Target, a DUF1330 domain-containing protein: MTAYVISDVVGLDPELIAQYRTLARASIQRYDGQYLTNVGNTIDHVEGDWQPANIVLLSFPSMKRAREWYTSQEYAPALVVRRTALRRSLIFVAGADES

Starting nanobody binder, numbered sequentially along the chain: QVQLVESGGGLVQAGGSLRLSCAASGRTSSINAMGWFRQAPGKEREFVAAIIWRGGTTYYADSVKGRFTISRDNAKNTVYLQMNSLKPEDTAVYYCAAADFYYRELNEPRLYAYWGQGTQVTVSS

The two are predicted to dock like this:
């Protein structure tokens, strides 16, 4: 069952963001993740009080695989850089029960 | 790729007004904020004003608060800087800048990925 990782991101430091994105992308690929949308894509604010800044959406083959990625040695260096590169909200969402 | 083109600079007497414009073209959907900086001869480039694209929140340097207003035209991908009560100290080259990432603070040049060529504003006494 596919899992989705959704984050709402506010930038702090452009150079560290570039470093973070390089490290994060490599770790995501290693764990069979895919970017479904990323920072810079259009956000159409249709209704509601939520005002997202930058949206990143990933898919992983399963919730288990997404959790393995997040706690992995491959992602850990990106998490170190992330602390000073940006602030975010991050959630994992299970996909619908379809293929 | 975003291109920024400033206009509206010129010579004006102290106490006068000018309106600067900055038109954005290219991948304008990637713009999250736009701002104005200025640089006087022999000085470092300093922050003037910024506007966050979504929501329209504005920020101003203390030296221009109450005199300058940044605004945007939703239809034209254009930002404006209305400069009132101009002083000789406002004389500078004014640069438009755009950020392609949402940042908490917008007052440093390094946060902006795209820059215009600048327009001269001269305020005579």
């Amino acid at each position: 069952m596919t899992a989705y990782v959704i984050s709402d991101v506010v930038g702090l430091d452009p150079e560290l963001i570039a470093q973070y994105r390089t490290l994060a992308r490599a770790s995501i690929q290693r764990y069979d993740g895919q970017y479904l949308t990323n920072v810079g894509n259009t956000i159409d604010h249709v209704e509601g009080d939520w005002q997202p800044a930058n949206i990143v959406l990933l898919s992983f083959p399963s919730m288990k695989r997404a959790r393995e990625w997040y706690t992995s040695q491959e992602y850990a260096p990106a998490l170190v850089v992330r602390r000073t590169a940006l602030r975010r909200s991050l959630i994992f969402v299970a996909g619908a029960d379809e293929s | 790729q975003v291109q920024l083109v400033e206009s509206g600079g010129g010579l004006v007497q102290a106490g006068g007004s000018l309106r600067l414009s900055c038109a954005a073209s290219g991948r304008t959907s990637s713009i999250n904020a736009m701002g104005w900086f200025r640089q006087a001869p022999g000085k470092e480039r300093e922050f003037v004003a910024a506007i966050i694209w979504r929501g329209g929140t504005t920020y101003y340097a203390d030296s221009v608060k109450g005199r300058f207003t940044i605004s945007r035209d939703n239809a034209k991908n254009t930002v404006y800087l209305q400069m009132n009560s101009l002083k000789p100290e406002d004389t500078a080259v004014y640069y438009c800048a755009a950020a392609d990432f949402y940042y908490r603070e917008l007052n440093e040049p390094r946060l902006y990925a795209y820059w215009g060529q600048g327009t001269q504003v001269t305020v005579s006494s």

All structures and binding effects described here were predicted by computation, not measured in experiments.

## Step 1: Glu108 and Ala113

The binder variant with leucine in place of Glu108 and aspartate in place of Ala113, both in CDR3, had reduced predicted affinity. Neither it nor the starting design could be placed reliably on the target, so no contacts explained the loss. The starting design remained the template, the best design so far and the basis for the next step.

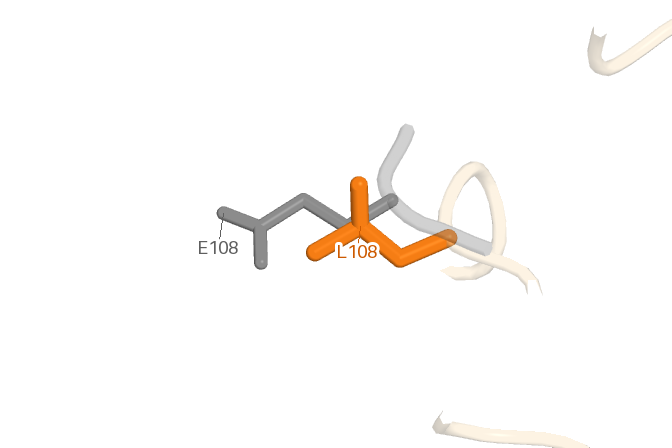
Leucine in place of binder Glu108, with the old side chain gray and the new one orange; target residues, otherwise blue, are too distant to appear. Here and below, any dashes link polar atoms that lie close in one sampled model; some don't hold up in repeat predictions, and the text doesn't count them.

## Step 2: Arg54

Relative to the template, phenylalanine in place of Arg54 in the binder's CDR2 was predicted to disfavor complex formation. A flexible, positively charged hydrogen-bond donor became a nonpolar ring. The lost polar character may have mattered, but the binding geometry was uncertain before and after.

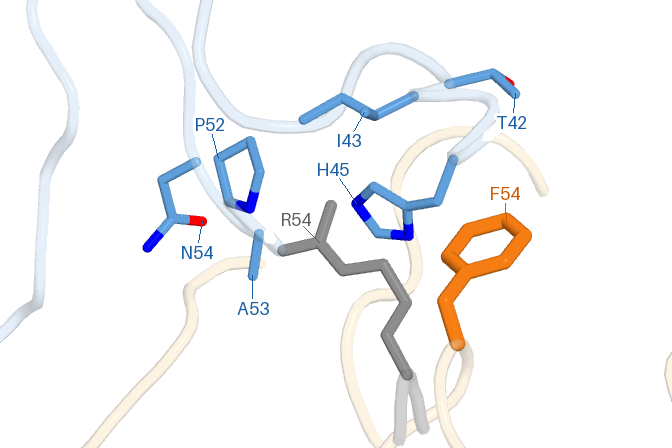
Phenylalanine in place of binder Arg54, with target His45, Pro52 and Ala53.

## Step 3: Arg54

The bottom line on leucine in place of binder Arg54 was poorer predicted binding. Again there was no dependable model of the complex. Since aromatic and aliphatic replacements both fell short, this position plausibly needed arginine's charge, reach or hydrogen bonding, and arginine stayed.

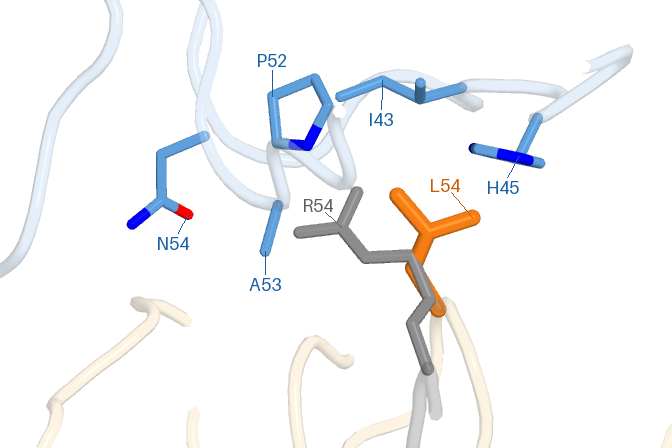
Leucine in place of binder Arg54, with target Ile43, His45 and Pro52.

## Step 4: Asp100

With threonine in place of Asp100 in the binder's CDR3, predicted affinity was neither appreciably gained nor lost. The negative charge seemed dispensable in this background, although the binder still had no settled orientation on the target. The template kept aspartate.

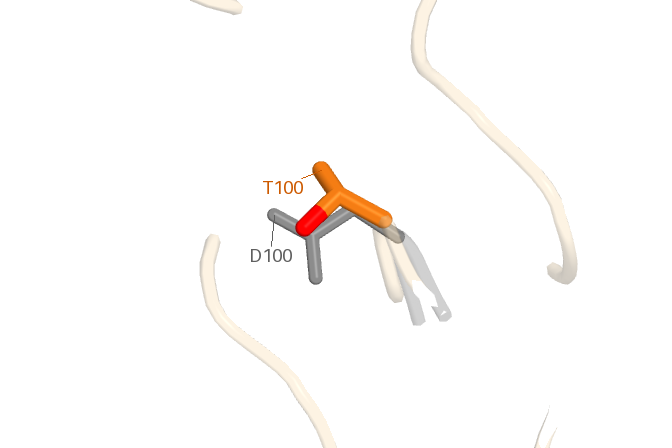
Threonine in place of binder Asp100, with no target residue near enough to draw.

## Step 5: Ala113

Aspartate in place of binder Ala113, this time alone, diminished predicted affinity. This CDR3 substitution was thus unfavorable without Leu108, whose own effect remained unknown. No trustworthy contacts showed why a carboxylate did worse than a methyl group, and alanine was retained.

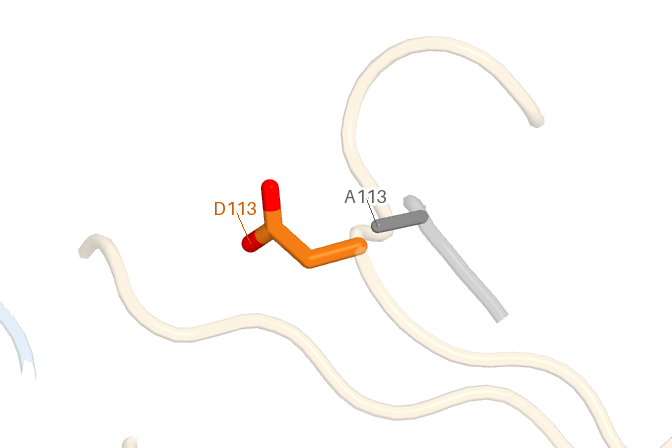
Aspartate in place of binder Ala113, with no target residue in range.

## Step 6: Phe101 and Tyr112

Leucine in place of Phe101 with phenylalanine in place of Tyr112 was a predicted regression from the template. The binder's CDR3 lost an aromatic ring at one position and a hydroxyl at the other. The complex remained poorly defined, and neither substitution could be singled out.

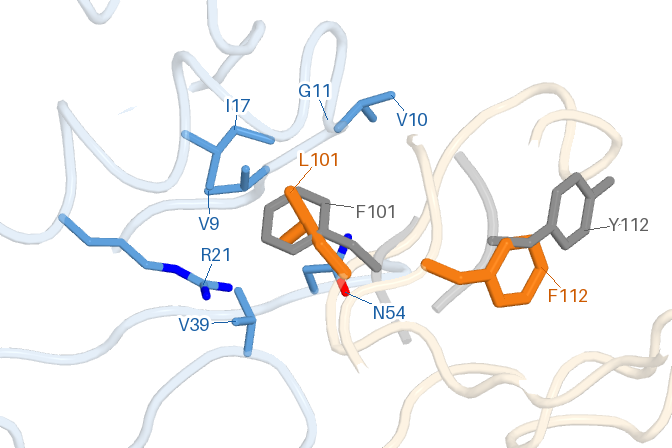
Leucine in place of binder Phe101 and phenylalanine in place of Tyr112, with target Val9, Ile17, Val39 and Asn54.

## Step 7: Ser30 and Tyr103

For the binder, histidine in place of Ser30 with phenylalanine in place of Tyr103 was computed to reduce affinity. CDR1 gained a bulkier side chain while CDR3 lost a hydroxyl. Without a credible arrangement of the two proteins, the cause stayed open, and both substitutions were dropped.

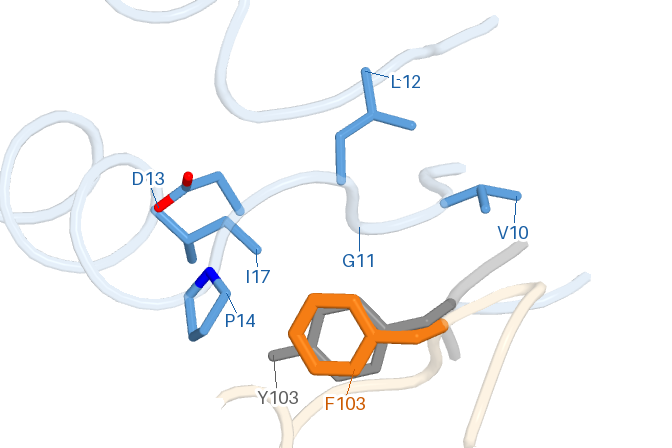
Phenylalanine in place of binder Tyr103, with target Gly11, Leu12, Pro14 and Ile17.

## Step 8: Asn32

Relative to the template, arginine in place of Asn32 in the binder's CDR1 was predicted to favor complex formation. For the first time, the binder took up a well-defined position. Arg32 hydrogen-bonded to the backbone of target Gly40 and Asn41 and lay against Gly40.

Loops often expose backbone carbonyls, and arginine offers them hydrogen-bond donors at the end of a long side chain. That match probably anchored the binder. This variant became the template.

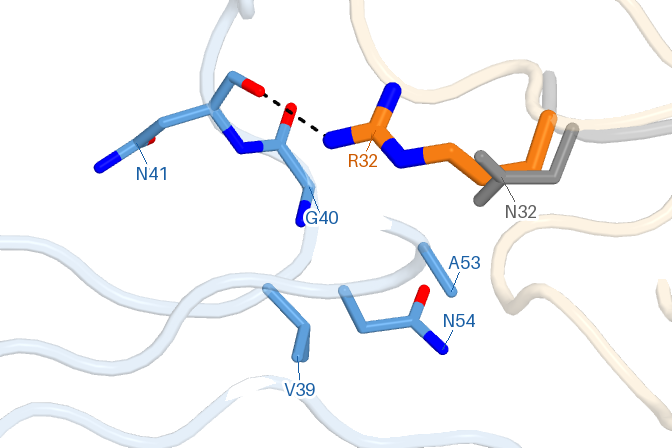
Arginine in place of binder Asn32, with target Val39, Gly40 and Asn41.

## Step 9: Arg32

The verdict on aspartate in place of binder Arg32 was much poorer predicted binding. Arginine had gripped the backbone of target Gly40 and Asn41, whereas the variant had no clear binding mode. Aspartate is short, negative and normally unable to donate side-chain hydrogen bonds, which likely made it a poor partner for carbonyls.

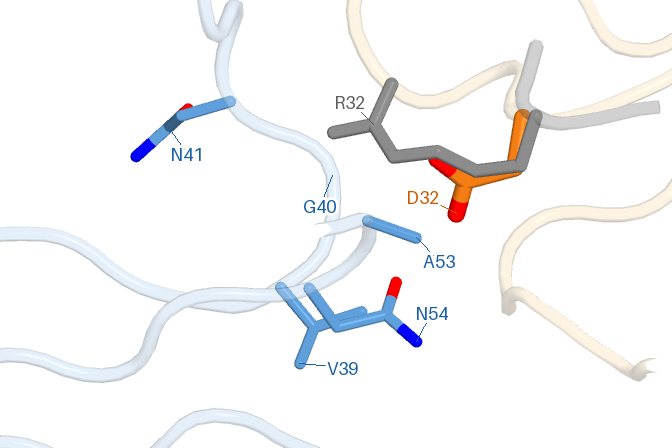
Aspartate in place of binder Arg32, with target Gly40, Asn41 and Ala53.

## Step 10: Tyr103

As a result of isoleucine in place of Tyr103 in the binder's CDR3, a great deal of predicted affinity was lost. Tyrosine had rested against target Gly11, Leu12, Pro14 and Ile17, and without it the complex became uncertain. A smaller, branched side chain probably could not cover this stretch of the target as a broad ring did.

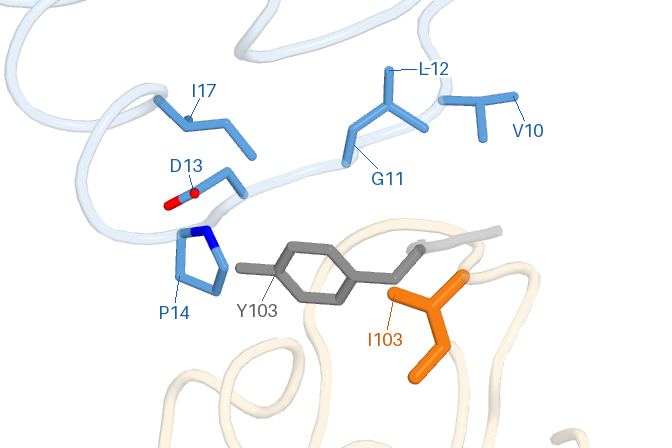
Isoleucine in place of binder Tyr103, with target Gly11, Leu12, Pro14 and Ile17.

## Step 11: Ile52

Asparagine in place of Ile52 in the binder's CDR2 enhanced predicted affinity. Neither residue made lasting contact with the target, and binder Arg54 lost its hydrogen bond to the backbone of target Pro52, so the contacts did not explain the gain. An indirect effect on loop shape was possible. Asn52 joined Arg32 in the template.

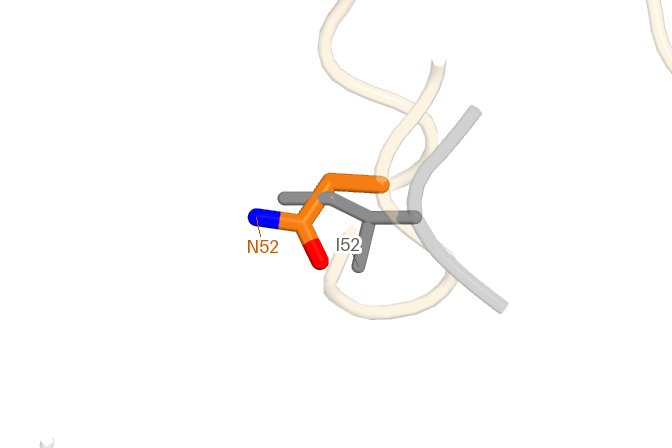
Asparagine in place of binder Ile52, with no target residue close enough to show.

## Step 12: Tyr103

Proline in place of binder Tyr103 was a large predicted regression from the template. The tyrosine had covered target Gly11, Pro14 and Ile17, while the variant could not be positioned with confidence. Like isoleucine, proline lacks an aromatic face, and its constrained backbone may also have distorted CDR3.

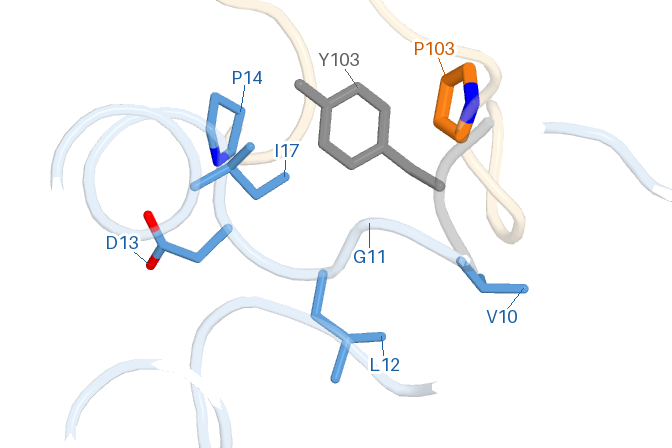
Proline in place of binder Tyr103, with target Gly11, Pro14 and Ile17.

## Step 13: Tyr102 and Tyr103

The binder variant with lysine in place of Tyr102 and alanine in place of Tyr103 had sharply reduced predicted affinity. In the template, the Tyr102 backbone hydrogen-bonded to target Asn54 and the Gly11 backbone, and the residue leaned on target Ala53 and Asn54. Tyr103 met target Gly11, Pro14 and Ile17.

No reliable interface survived the loss of both rings. Earlier steps suggested that removing Tyr103 could have been enough, but the lysine's share was unknown.

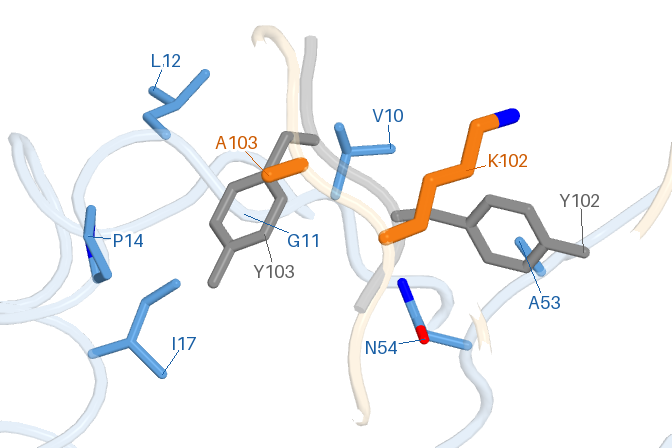
Lysine and alanine in place of binder Tyr102 and Tyr103, with target Gly11, Pro14, Ala53 and Asn54.

## Step 14: Ser29 and Arg110

Compared with the template, arginine in place of Ser29 with glutamine in place of Arg110 was predicted to disfavor complex formation. In the binder's CDR1, both serine and arginine only grazed target Thr42. In CDR3, Arg110 had formed a salt bridge with target Asp13, whereas neutral glutamine merely brushed Pro14. The lost charge pair was the likelier cause, though this step did not isolate it.

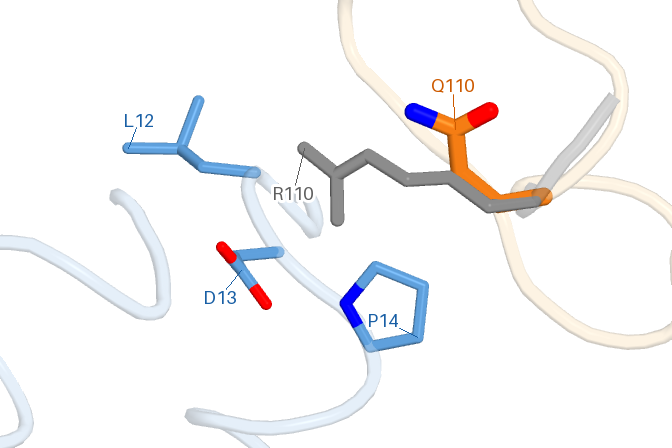
Glutamine in place of binder Arg110, with target Leu12, Asp13 and Pro14.

## Step 15: Arg32 and Leu111

The upshot of asparagine in place of binder Arg32 and proline in place of Leu111 was far poorer predicted binding. Arg32 had held the backbone of target Gly40 and Asn41, and Leu111 in CDR3 had nestled against target Pro14. The variant's placement was unresolved, perhaps because separate anchors were weakened together. The template kept both residues.

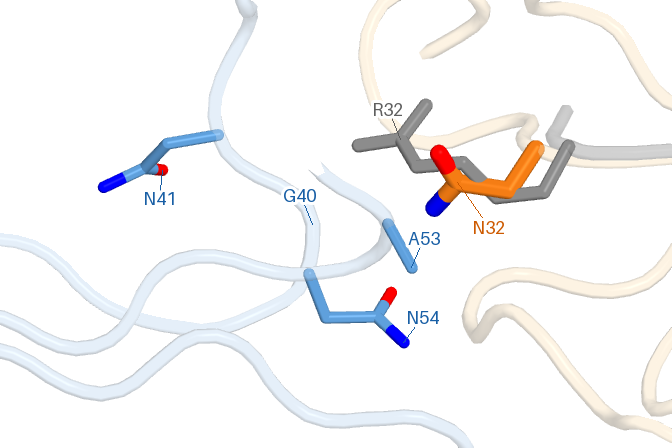
Asparagine in place of binder Arg32, with target Gly40 and Asn41.

## Step 16: Gly55 and Tyr102

As a result of leucine in place of Gly55 in CDR2 and leucine in place of Tyr102 in CDR3, the binder gained predicted affinity. Glycine had scarcely reached target Gln51, but Leu55 packed against it. Leu102 kept the main-chain hydrogen bonds to target Gly11 and Asn54 and the contact with Ala53, while giving up packing against Asn54. Bonds made by the backbone can survive a change of side chain.

Elsewhere, binder Ser29 settled against target Thr42, binder Ser30 met target Gly40, and binder Arg32 gained a hydrogen bond to target Asn41. Binder Arg54, Phe101 and Tyr103 lost packing with target Ala53, Val9 and Ile17, respectively. The added surface of Leu55 or this wider adjustment may have helped, but neither substitution was tried alone. Both entered the template.

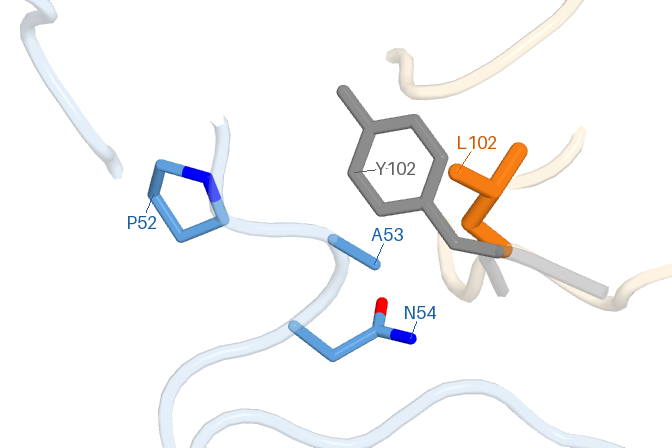
Leucine in place of binder Tyr102, with target Pro52, Ala53 and Asn54.

## Step 17: Arg110

Tyrosine in place of binder Arg110 greatly diminished predicted affinity. Both side chains lay against target Pro14, but only arginine formed the salt bridge with Asp13. Together with the glutamine variant in step 14, this suggested that positive charge mattered here and that packing alone could not replace it.

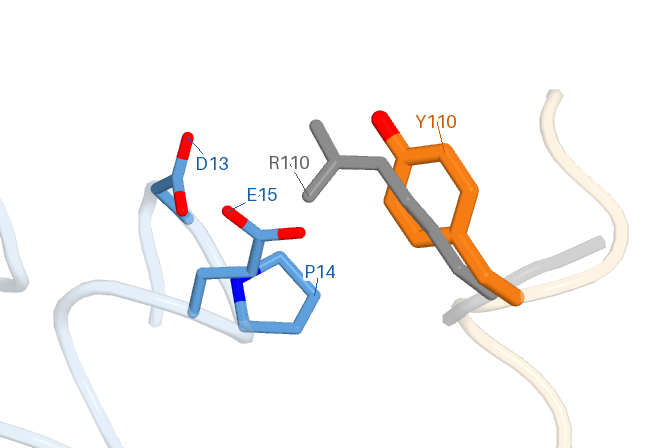
Tyrosine in place of binder Arg110, with target Asp13, Pro14 and Glu15.

## Step 18: Ala99 and Leu111

Isoleucine in place of Ala99 with glutamine in place of Leu111, both in the binder's CDR3, was a steep predicted regression from the template. Ala99 had made no persistent target contact, Leu111 had sat against target Pro14, and the variant gave no dependable complex. Polar glutamine may have suited the proline ring poorly, or isoleucine may have crowded the loop. Neither was kept.

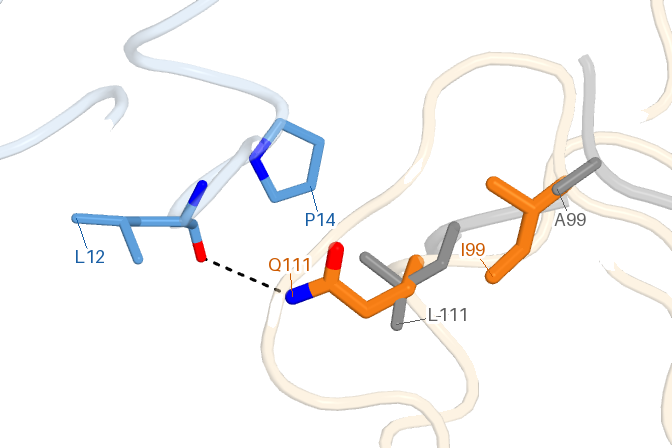
Glutamine in place of binder Leu111 and isoleucine in place of Ala99, with target Leu12 and Pro14.

## The best design and its interface

The best design overall came from step 16: QVQLVESGGGLVQAGGSLRLSCAASGRTSSIRAMGWFRQAPGKEREFVAAINWRLGTTYYADSVKGRFTISRDNAKNTVYLQMNSLKPEDTAVYYCAAADFLYRELNEPRLYAYWGQGTQVTVSS

It carried Arg32, Asn52, Leu55 and Leu102 and was predicted to bind far better than the starting design, with an interface modelled at moderate confidence.

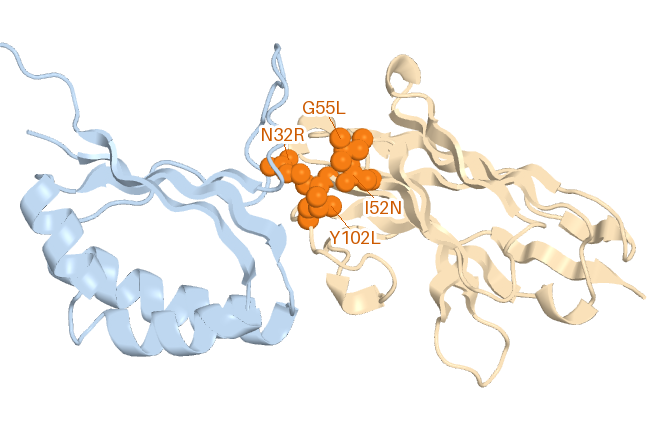
The whole final complex, with the target pale blue, the binder pale orange and the side chains that differ from the start as orange spheres.

In CDR1, the predictions favored a long hydrogen-bond donor at binder position 32. In the final model, this arginine bonded to target Asn41 and the backbone of Ala53, while binder Ser29 and Ser30 touched target Thr42 and Gly40.

In CDR2, they favored arginine at position 54, which lay along target His45 and Gln51 and hydrogen-bonded to Gln51 and the Pro52 backbone. Asparagine was preferred to isoleucine at position 52, apparently indirectly. Leucine at position 55 added packing against target Gln51, though its benefit was seen only together with Leu102.

In CDR3, the favored design paired the backbone of binder Leu102 and Arg104 with that of target Gly11, although Arg104 sat near the like charge of target Arg87. Binder Phe101 supplied a nonpolar ring for target Ile17, Val39 and Asn54. Around target Asp13 and Pro14, the predictions favored tyrosine at binder position 103, a positive side chain at 110 and, on evidence from paired substitutions only, nonpolar leucine at 111.

The models argued against short or acidic residues at binder position 32, hydrophobic replacements at 54, loss of the ring at 103, neutral residues at 110 and aspartate at 113. Overall, they favored a binder that hydrogen-bonded to the target's exposed backbone, covered Pro14 and met Asp13 with an opposite charge.